Fitting an antibody to a cyanobacterial kinase

A tryptophan sits in a surface loop of this target, offering its broad ring to a binder amid tyrosines, lysines and glycines. The sequence comes from serine/threonine-protein kinase B of Cyanobacteriota, and the binder was an antibody Fv.

Target sequence: MDAKELIRLYNSGQRYFPAANLVRVKLIAAYLPGINLWGADLRRANLAKAKLWGADLSHANLANANLTRANLSGVKLNQANLRGAKLNLAKFYGADFTGAYYDDSTRFSRGFDPESRNMQKF

Starting antibody: VH: QVQLQQSGPEVVKPGASVKMSCKASGYEDDDDVTHWVRQKPGQGLDWIGYIQPENGGTDYDEKFKGKATLTSDTSTSTAYMELSSLRSEDTAVYYCARFDLGSDYGPGFGYWGQGTLVTVSS VL: DIVMTQSPDSLAVSLGERVTMNCKSSQSLLLGTGKISALAWYQQKPGQSPKLLIYWGSIRDSGVPDRFSGSGSGTDFTLTISSVQAEDVAVYYCQQFKRGFTFGGGTKLEIK

Folding the sequences together gives this model.
């Protein structure tokens, strides 16, 4: 599924896209609040500045994805793979990172503590 | 400090079109979404739609489809709204607004223009 | 298509009184985690643009006095002013942003 198809379906009212293949998709500044991407493959996706508040990204593979300046407020990231992901300047008020994975190449905003968020380092 | 400066008031006859502007200054990121809101005299607030300058993507409330057209010019940080086929019931103040409050806080219409009064008189 | 209903339409109170006003949505405003509601409150003083007061149902925007508080979750929300001041004369709007952007009809606050 490419970015144009995803956006078209979302704008038509579809919110449920479990396990969608979105590898390397370009969704810069995309307006997708409340989208359900449970278990989606978002490896190397560009989600910079994306508006994702209230989305469900539980079990999603976000390895090496760009989430710089994304709005992740209220987002479910339970058990998501965030290894190598860029979360610089992202908003995450009320977001749930429980069980999400990260590594030394994952970039967070200053003052973000992944252990206090119940994240797992691998 | 972020400011939204709107174009001046318009007085027009029924059937005319108007195009108003909303210029942003002091923003850290000029690709933020611009929203438009109508307020008829003595009445409440009606959301019209938004435009994403990054990709030109728009969404409109159903009652403004075919009435309002949103465009933007990122080189001047200016959003535009054109209202077509104006009628007396379109007399209102039209606001532009930005929905994000920056990197640390969640969404909300935190920045508003001063409003553009459009008067449609016979 | 989420309908926002505010009550009362207007009220008049004495300075220093505690005021509550209500906002009800036709659908739950809870977002994916179930921890936050997509609801904001605005103040509009006569002749001015609206001003954001509260977002996420209960978080005060920067510079908003402590006497303003938001509460509620899901479908039923309340804005409270703990001790009304003269400058609080305004119309107050709630607004949902879960699906589209819909304002309530407003509650007008006056001082008797």
């Amino acid at each position: 599924m490419d970015a144009k198809e995803l956006i078209r379906l979302y704008n038509s009212g579809q919110r449920y896209f479990p396990a969608a293949n979105l590898v390397r998709v370009k969704l810069i500044a995309a307006y997708l609040p409340g989208i359900n991407l449970w278990g989606a493959d978002l490896r190397r996706a560009n989600l910079a500045k994306a508006k994702l508040w209230g989305a469900d990204l539980s079990h999603a593979n976000l390895a090496n994805a760009n989430l710089t300046r994304a709005n992740l407020s209220g987002v479910k990231l339970n058990q998501a793979n965030l290894r190598g992901a860029k979360l610089n300047l992202a908003k995450f008020y009320g977001a749930d990172f429980t069980g999400a994975y990260y590594d030394d190449s994952t970039r967070f905003s200053r003052g973000f503590d992944p252990e206090s968020r119940n994240m797992q380092k691998f | 400090q972020v400011q939204l400066q709107q174009s001046g008031p318009e007085v027009v006859k029924p059937g005319a079109s108007v195009k108003m502007s909303c210029k942003a200054s002091g923003y850290e990121d000029d690709d933020d979404v611009t929203h438009w809101v109508r307020q008829k005299p003595g009445q409440g607030l009606d959301w019209i739609g938004y435009i994403q300058p990054e990709n030109g993507g728009t969404d409109y409330d159903e009652k403004f489809k075919g009435k309002a057209t949103l465009t933007s010019d990122t080189s001047t940080s200016t959003a535009y709204m054109e209202l077509s086929s104006l009628r007396s019931e379109d007399t209102a103040v039209y606001y532009c607004a930005r929905f994000d409050l920056g990197s640390d806080y969640g969404p909300g219409f935190g920045y508003w223009g001063q409003g553009t009064l459009v008067t449609v008189s016979s | 298509d989420i309908v926002m209903t505010q009550s009362p339409d207007s009220l008049a109170v004495s300075l220093g009184e505690r005021v509550t006003m209500n906002c009800k949505s036709s659908q739950s405003l809870l977002l994916g985690t179930g921890k936050i509601s997509a609801l904001a409150w605005y103040q509009q003083k006569p002749g001015q643009s609206p001003k954001l007061l509260i977002y996420w149902g209960s978080i005060r925007d920067s510079g908003v006095p402590d006497r303003f508080s938001g509460s509620g979750s899901g479908t039923d929300f309340t804005l409270t002013i703990s001790s009304v001041q003269a400058e609080d004369v305004a119309v107050y709007y709630c607004q949902q942003f879960k699906r589209g952007f819909t304002f309530g009809g407003g509650t007008k606050l006056e001082i008797k």

The prefixes H: and L: mark the antibody's heavy and light chains, each numbered sequentially, and residues without a prefix belong to the target. All structures and binding effects here were computed rather than measured, and they may be mistaken.

At the start, both chains gathered around that tryptophan, Trp53. Heavy-chain aspartates paired with Lys49, Lys51, Arg69 and Lys91, while the light chain covered Gly74 and Tyr93. Each variant was built on, and compared with, the best design so far, called the template.

It would seem that H:S103T left predicted affinity about where it was. In CDR-H3, H:Ser103 had only brushed Leu89, Ala90 and Lys91, and threonine merely grazed Lys91. Its extra methyl group apparently found little to do, and the template kept serine.

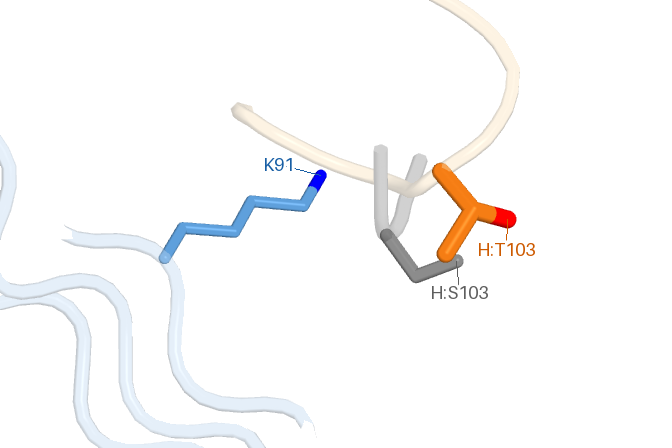
H:S103T beside Lys91, with the old binder laid onto the new pose, the old side chain gray, the new one orange and the target blue. Here and below, any dashes link polar atoms that lie close in one sampled model; a bond that most other predictions lack is treated as absent in the text.

In this binder, L:I59S reduced predicted binding. L:Ile59 in CDR-L2 had rested against Tyr93, whereas the serine variant could not be placed reliably on the target. A small polar group is plausibly a poor replacement for hydrocarbon against an aromatic ring. Isoleucine stayed.

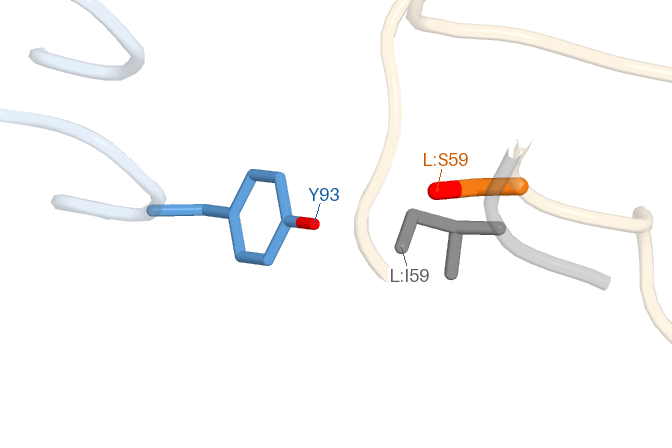
L:I59S beside Tyr93.

Modelled binding strength for the H:E54W variant seemed level with the template. The CDR-H2 glutamate had lain against Ile28 and Ala29, and tryptophan lay against Ala29 and Ala30. CDR-L1 also picked up contacts with Ser73, Ala95 and Asp96, but these changes brought no clear benefit, and the substitution was dropped.

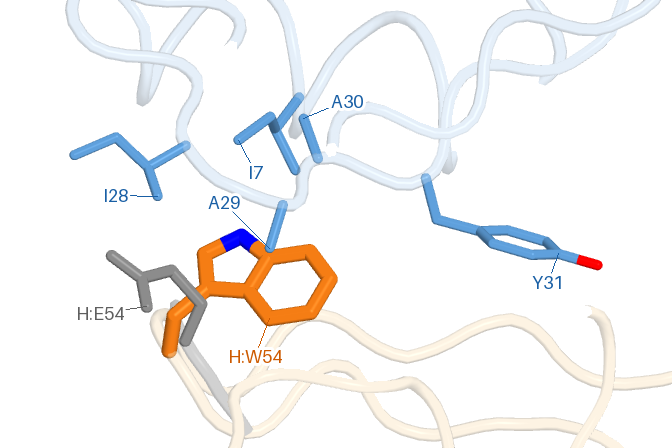
H:E54W overlaid near Ile7, Ile28, Ala29, Ala30 and Tyr31.

With H:D29W, the computed interface was likely about as good as the template's. H:Asp29 in CDR-H1 had formed salt bridges with Lys49 and Arg69, while tryptophan found no lasting partner. Those bridges may have been worth little, as is common when water competes for charged groups. The template was unchanged.

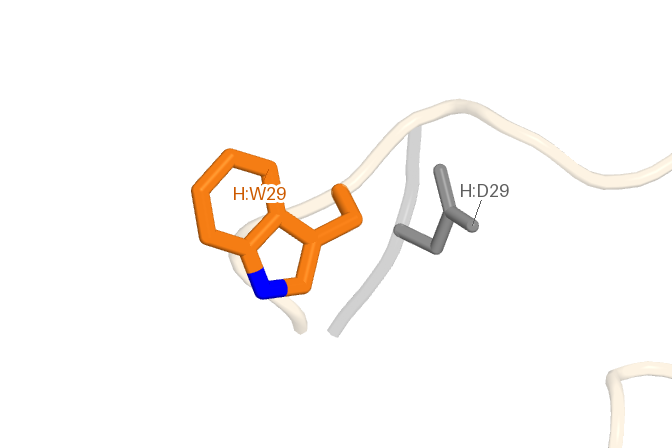
H:D29W overlaid, with no target residue near enough to draw.

Introducing H:L101Y left expected affinity essentially unchanged. Neither leucine nor tyrosine held a steady contact from this CDR-H3 position, so the ring and hydroxyl presumably had nothing to add. Leucine was retained.

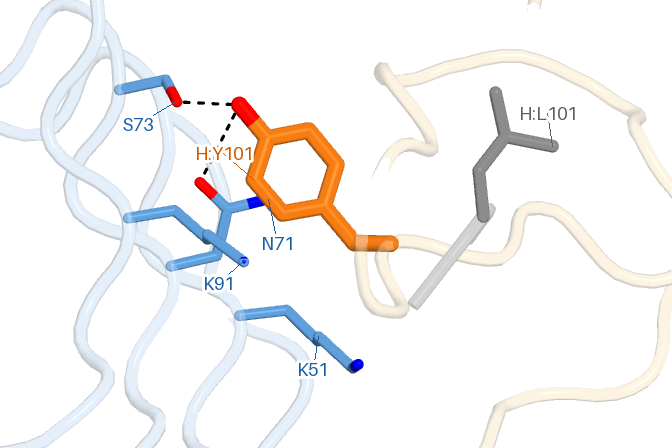
H:L101Y overlaid near Lys51, Asn71, Ser73 and Lys91.

H:P107V appeared to leave predicted affinity higher. Both residues leaned on Trp53, but with valine the neighbouring CDR-H3 backbone gained hydrogen bonds, from H:Ser103 to Lys91 and from H:Gly106 to Asn71. L:Ile36 also reached Gly94, although H:Asp31 lost its salt bridge to Lys49. Proline restricts the backbone, so valine may have let the loop settle while preserving a nonpolar contact with the ring. This variant became the template.

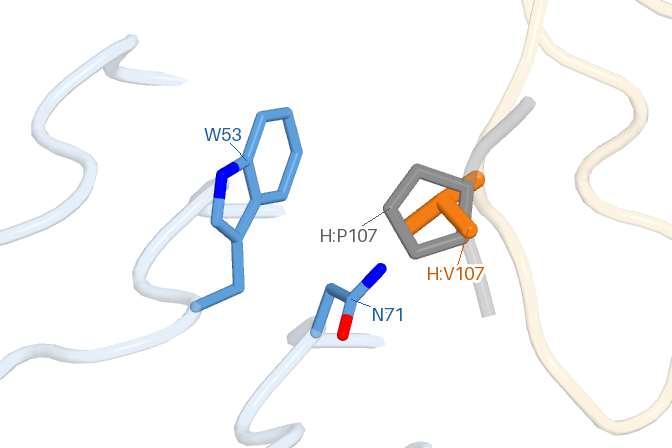
H:P107V beside Trp53 and Asn71.

In this binder, H:D29Q/H:Y50L/L:I36F did not appreciably alter modelled binding. H:Gln29 gave up the salt bridges to Lys49 and Arg69, H:Leu50 took over the contact with Tyr31, and L:Phe36 kept Tyr93 and Gly94 but lost Gly74. The antibody shifted, gaining a backbone hydrogen bond between L:Gly32 and Gly74 while L:Thr33 lost its bond to Gly94 and L:Trp56 left Trp53. Gains and losses may have cancelled, and none of the substitutions was kept.

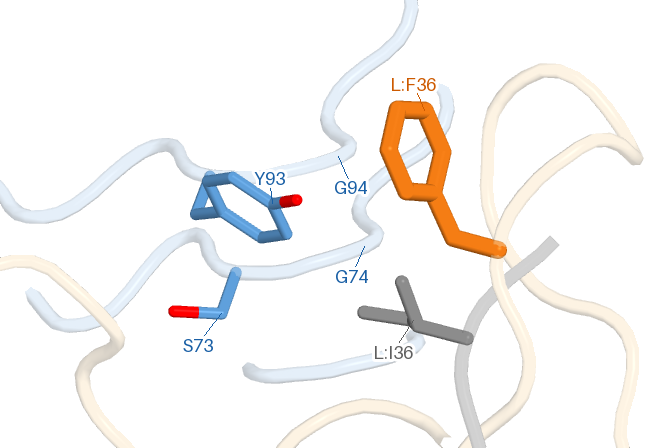
L:I36F among Ser73, Gly74, Tyr93 and Gly94.

Predicted binding strength for H:T58H/L:L31A/L:T33S seemed higher than for the template. In CDR-H2, histidine hydrogen-bonded to Asn11, which threonine had only skimmed. In CDR-L1, L:Leu31 had touched Trp53 and Gly54, whereas alanine sat against Gly74. L:Ser33 kept threonine's hydrogen bond to the Gly94 backbone and added bonds to the Gly74 backbone.

Next door, L:Gly32 bonded backbone to backbone with Gly54 and Gly74, and in the heavy chain H:Asn55 bonded to the Ile28 backbone. Smaller side chains may have let CDR-L1 approach the target's glycines, which leave their main chain accessible, though no single substitution can take the credit. All three were carried forward.

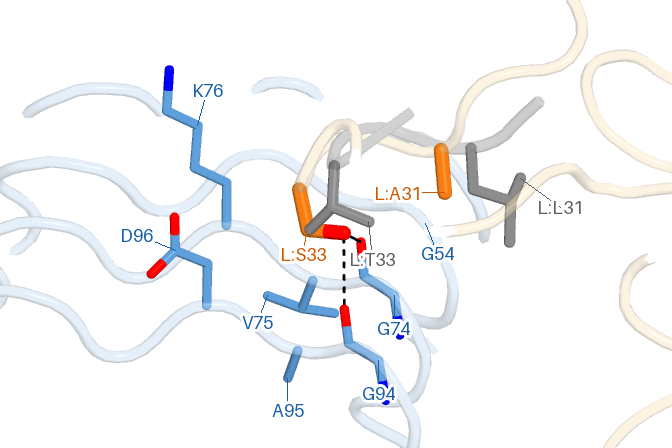
L:L31A/L:T33S near Gly54, Gly74, Gly94 and Ala95.

With L:S33L, the computed interface was likely far worse than the template's. Leucine touched Gly94, Ala95 and Asp96, but serine's hydrogen bonds to Gly74 and Gly94 vanished. L:Ala31 also parted from Gly74, and the bonds from L:Gly32 to Gly54 and H:Asn55 to Ile28 broke, although H:Tyr50 gained one to Asn11. A bulky side chain without a hydroxyl probably held the loop away from the target's backbone. Serine stayed.

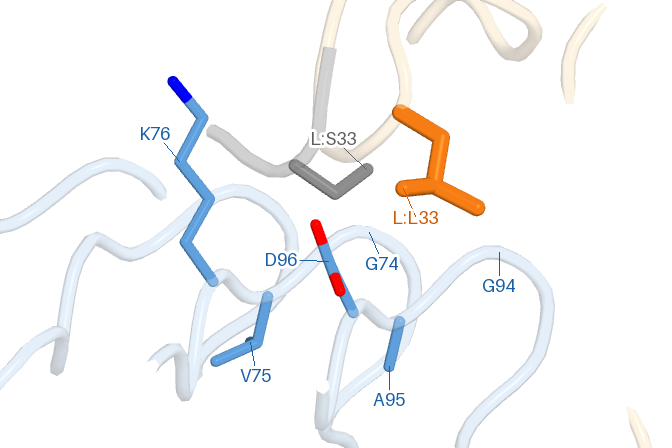
L:S33L near Gly74, Gly94, Ala95 and Asp96.

Introducing H:H35T/H:N55I/L:I36S sharply decreased predicted affinity. In the template, H:His35 had grazed Tyr31, H:Asn55 had touched Ile7 and bonded to the Ile28 backbone, and L:Ile36 had covered Gly74, Tyr93 and Gly94. The variant had no dependable binding arrangement to inspect. Losing the asparagine's amide or the isoleucine's nonpolar surface could each have hurt, but the effects could not be separated. The set was discarded.

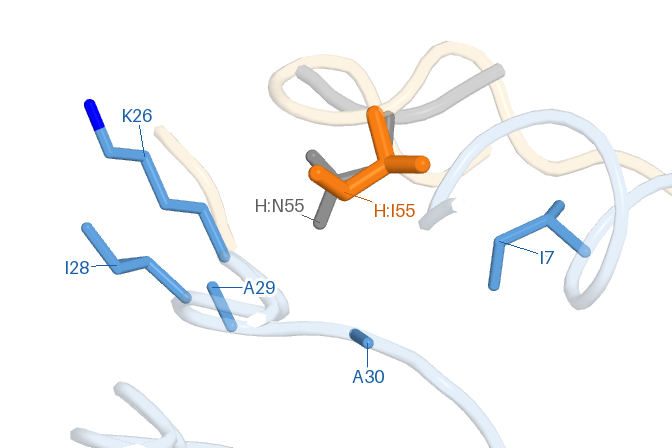
H:N55I near Ile7, Lys26, Ile28, Ala29 and Ala30.

It would seem that H:Q52I raised expected affinity. The CDR-H2 glutamine had hydrogen-bonded to the backbone of Ala29 and Tyr31. Isoleucine instead pressed against Tyr31, and H:Val33 gained a contact with Lys51. Nonpolar contact with the tyrosine may have been worth more than bonds that required an amide to shed its water. H:Ile52 joined the template.

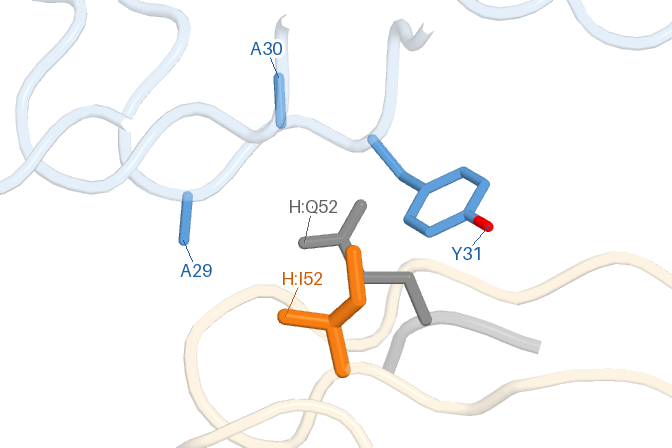
H:Q52I beside Ala29, Ala30 and Tyr31.

In this binder, H:I52V/L:I59P/L:F101Y weakened predicted binding. The three positions kept their respective partners, Tyr31, Tyr93 and Trp53, and the new tyrosine in CDR-L3 added a hydrogen bond to Tyr31. In CDR-H1, however, H:Asp32 and H:Val33 lost their hold on Lys51, while the salt bridge to Lys49 passed from H:Asp29 to H:Asp30. That rearrangement, or the smaller surfaces of valine and proline, might account for the decline. The template stood.

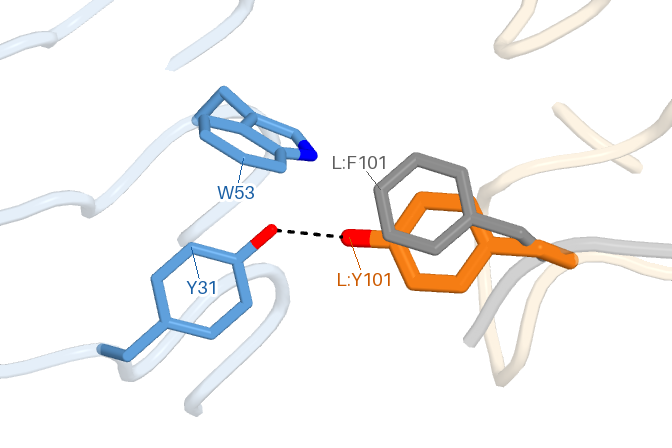
L:F101Y beside Tyr31 and Trp53.

Computed binding strength for the H:D104E variant seemed on a par with the template. Aspartate and glutamate both made only glancing contact with Lys91 and Tyr93 from CDR-H3, so the same charge on a longer arm apparently mattered little. This variant was not adopted.

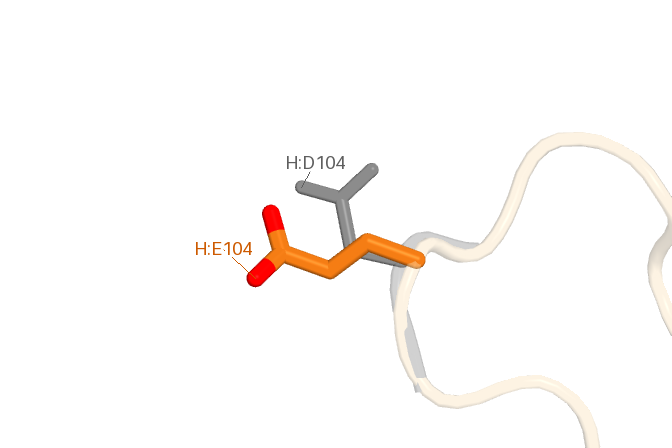
H:D104E, with no target residue near enough to draw.

With H:D104E/L:G32A/L:I36V, the predicted interface was likely better than the template's. H:Glu104 again only skimmed Lys91 and Tyr93. L:Ala32 met Asp56 but gave up glycine's backbone bonds to Gly54 and Gly74, and L:Val36 kept Tyr93 and Gly94 while releasing Gly74. Since H:D104E alone had made little difference, the CDR-L1 pair was the likelier source of the gain, though the contacts do not clearly explain it. All three substitutions were kept.

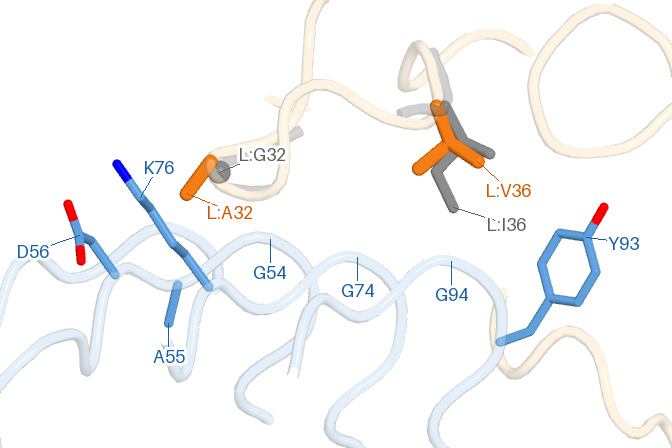
L:G32A/L:I36V near Gly54, Asp56, Gly74, Tyr93 and Gly94.

That variant was the best overall, and it was predicted to bind far better than the starting antibody. It carried H:Q52I/H:T58H/H:D104E/H:P107V and L:L31A/L:G32A/L:T33S/L:I36V.

Final antibody: VH: QVQLQQSGPEVVKPGASVKMSCKASGYEDDDDVTHWVRQKPGQGLDWIGYIIPENGGHDYDEKFKGKATLTSDTSTSTAYMELSSLRSEDTAVYYCARFDLGSEYGVGFGYWGQGTLVTVSS VL: DIVMTQSPDSLAVSLGERVTMNCKSSQSLLAASGKVSALAWYQQKPGQSPKLLIYWGSIRDSGVPDRFSGSGSGTDFTLTISSVQAEDVAVYYCQQFKRGFTFGGGTKLEIK

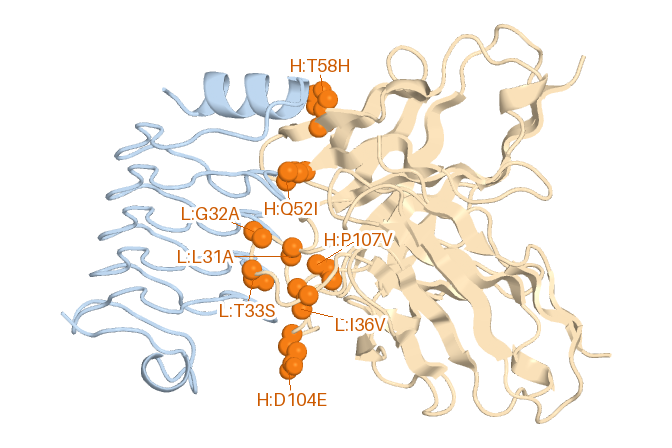
The whole final complex, with the target pale blue, the binder pale orange and side chains that differ from the start as orange spheres.

The predictions favored nonpolar cover for the target's aromatic residues. Trp53 was surrounded by H:Phe99, H:Val107, L:Phe97 and L:Phe101, and Tyr93 by H:Tyr105, L:Val36, L:Trp56 and L:Ile59. Tyr31 met H:Val33, H:His35 and H:Tyr50. Nearby, H:Ile52 was preferred to glutamine, although its own contact was not evident in the final model.

They also favored loops able to lie close and form backbone hydrogen bonds. That meant small CDR-L1 side chains, above all L:Ser33 against Gly74 and Gly94, and H:Val107 in place of proline, with the CDR-H3 backbone reaching Asn71, Ser73 and Lys91. Acidic residues still faced Lys49 and Lys51, but the salt bridges of H:Asp29 had seemed dispensable, and larger aromatics in place of H:Asp29, H:Glu54 or H:Leu101 earned nothing.

The clearest things to avoid, by these predictions, were a bulky nonpolar replacement for L:Ser33 and a small polar one for L:Ile59. Removing the amide of H:Asn55 or putting a polar residue where L:Val36 sits also looked risky, though those changes were tried only in combination.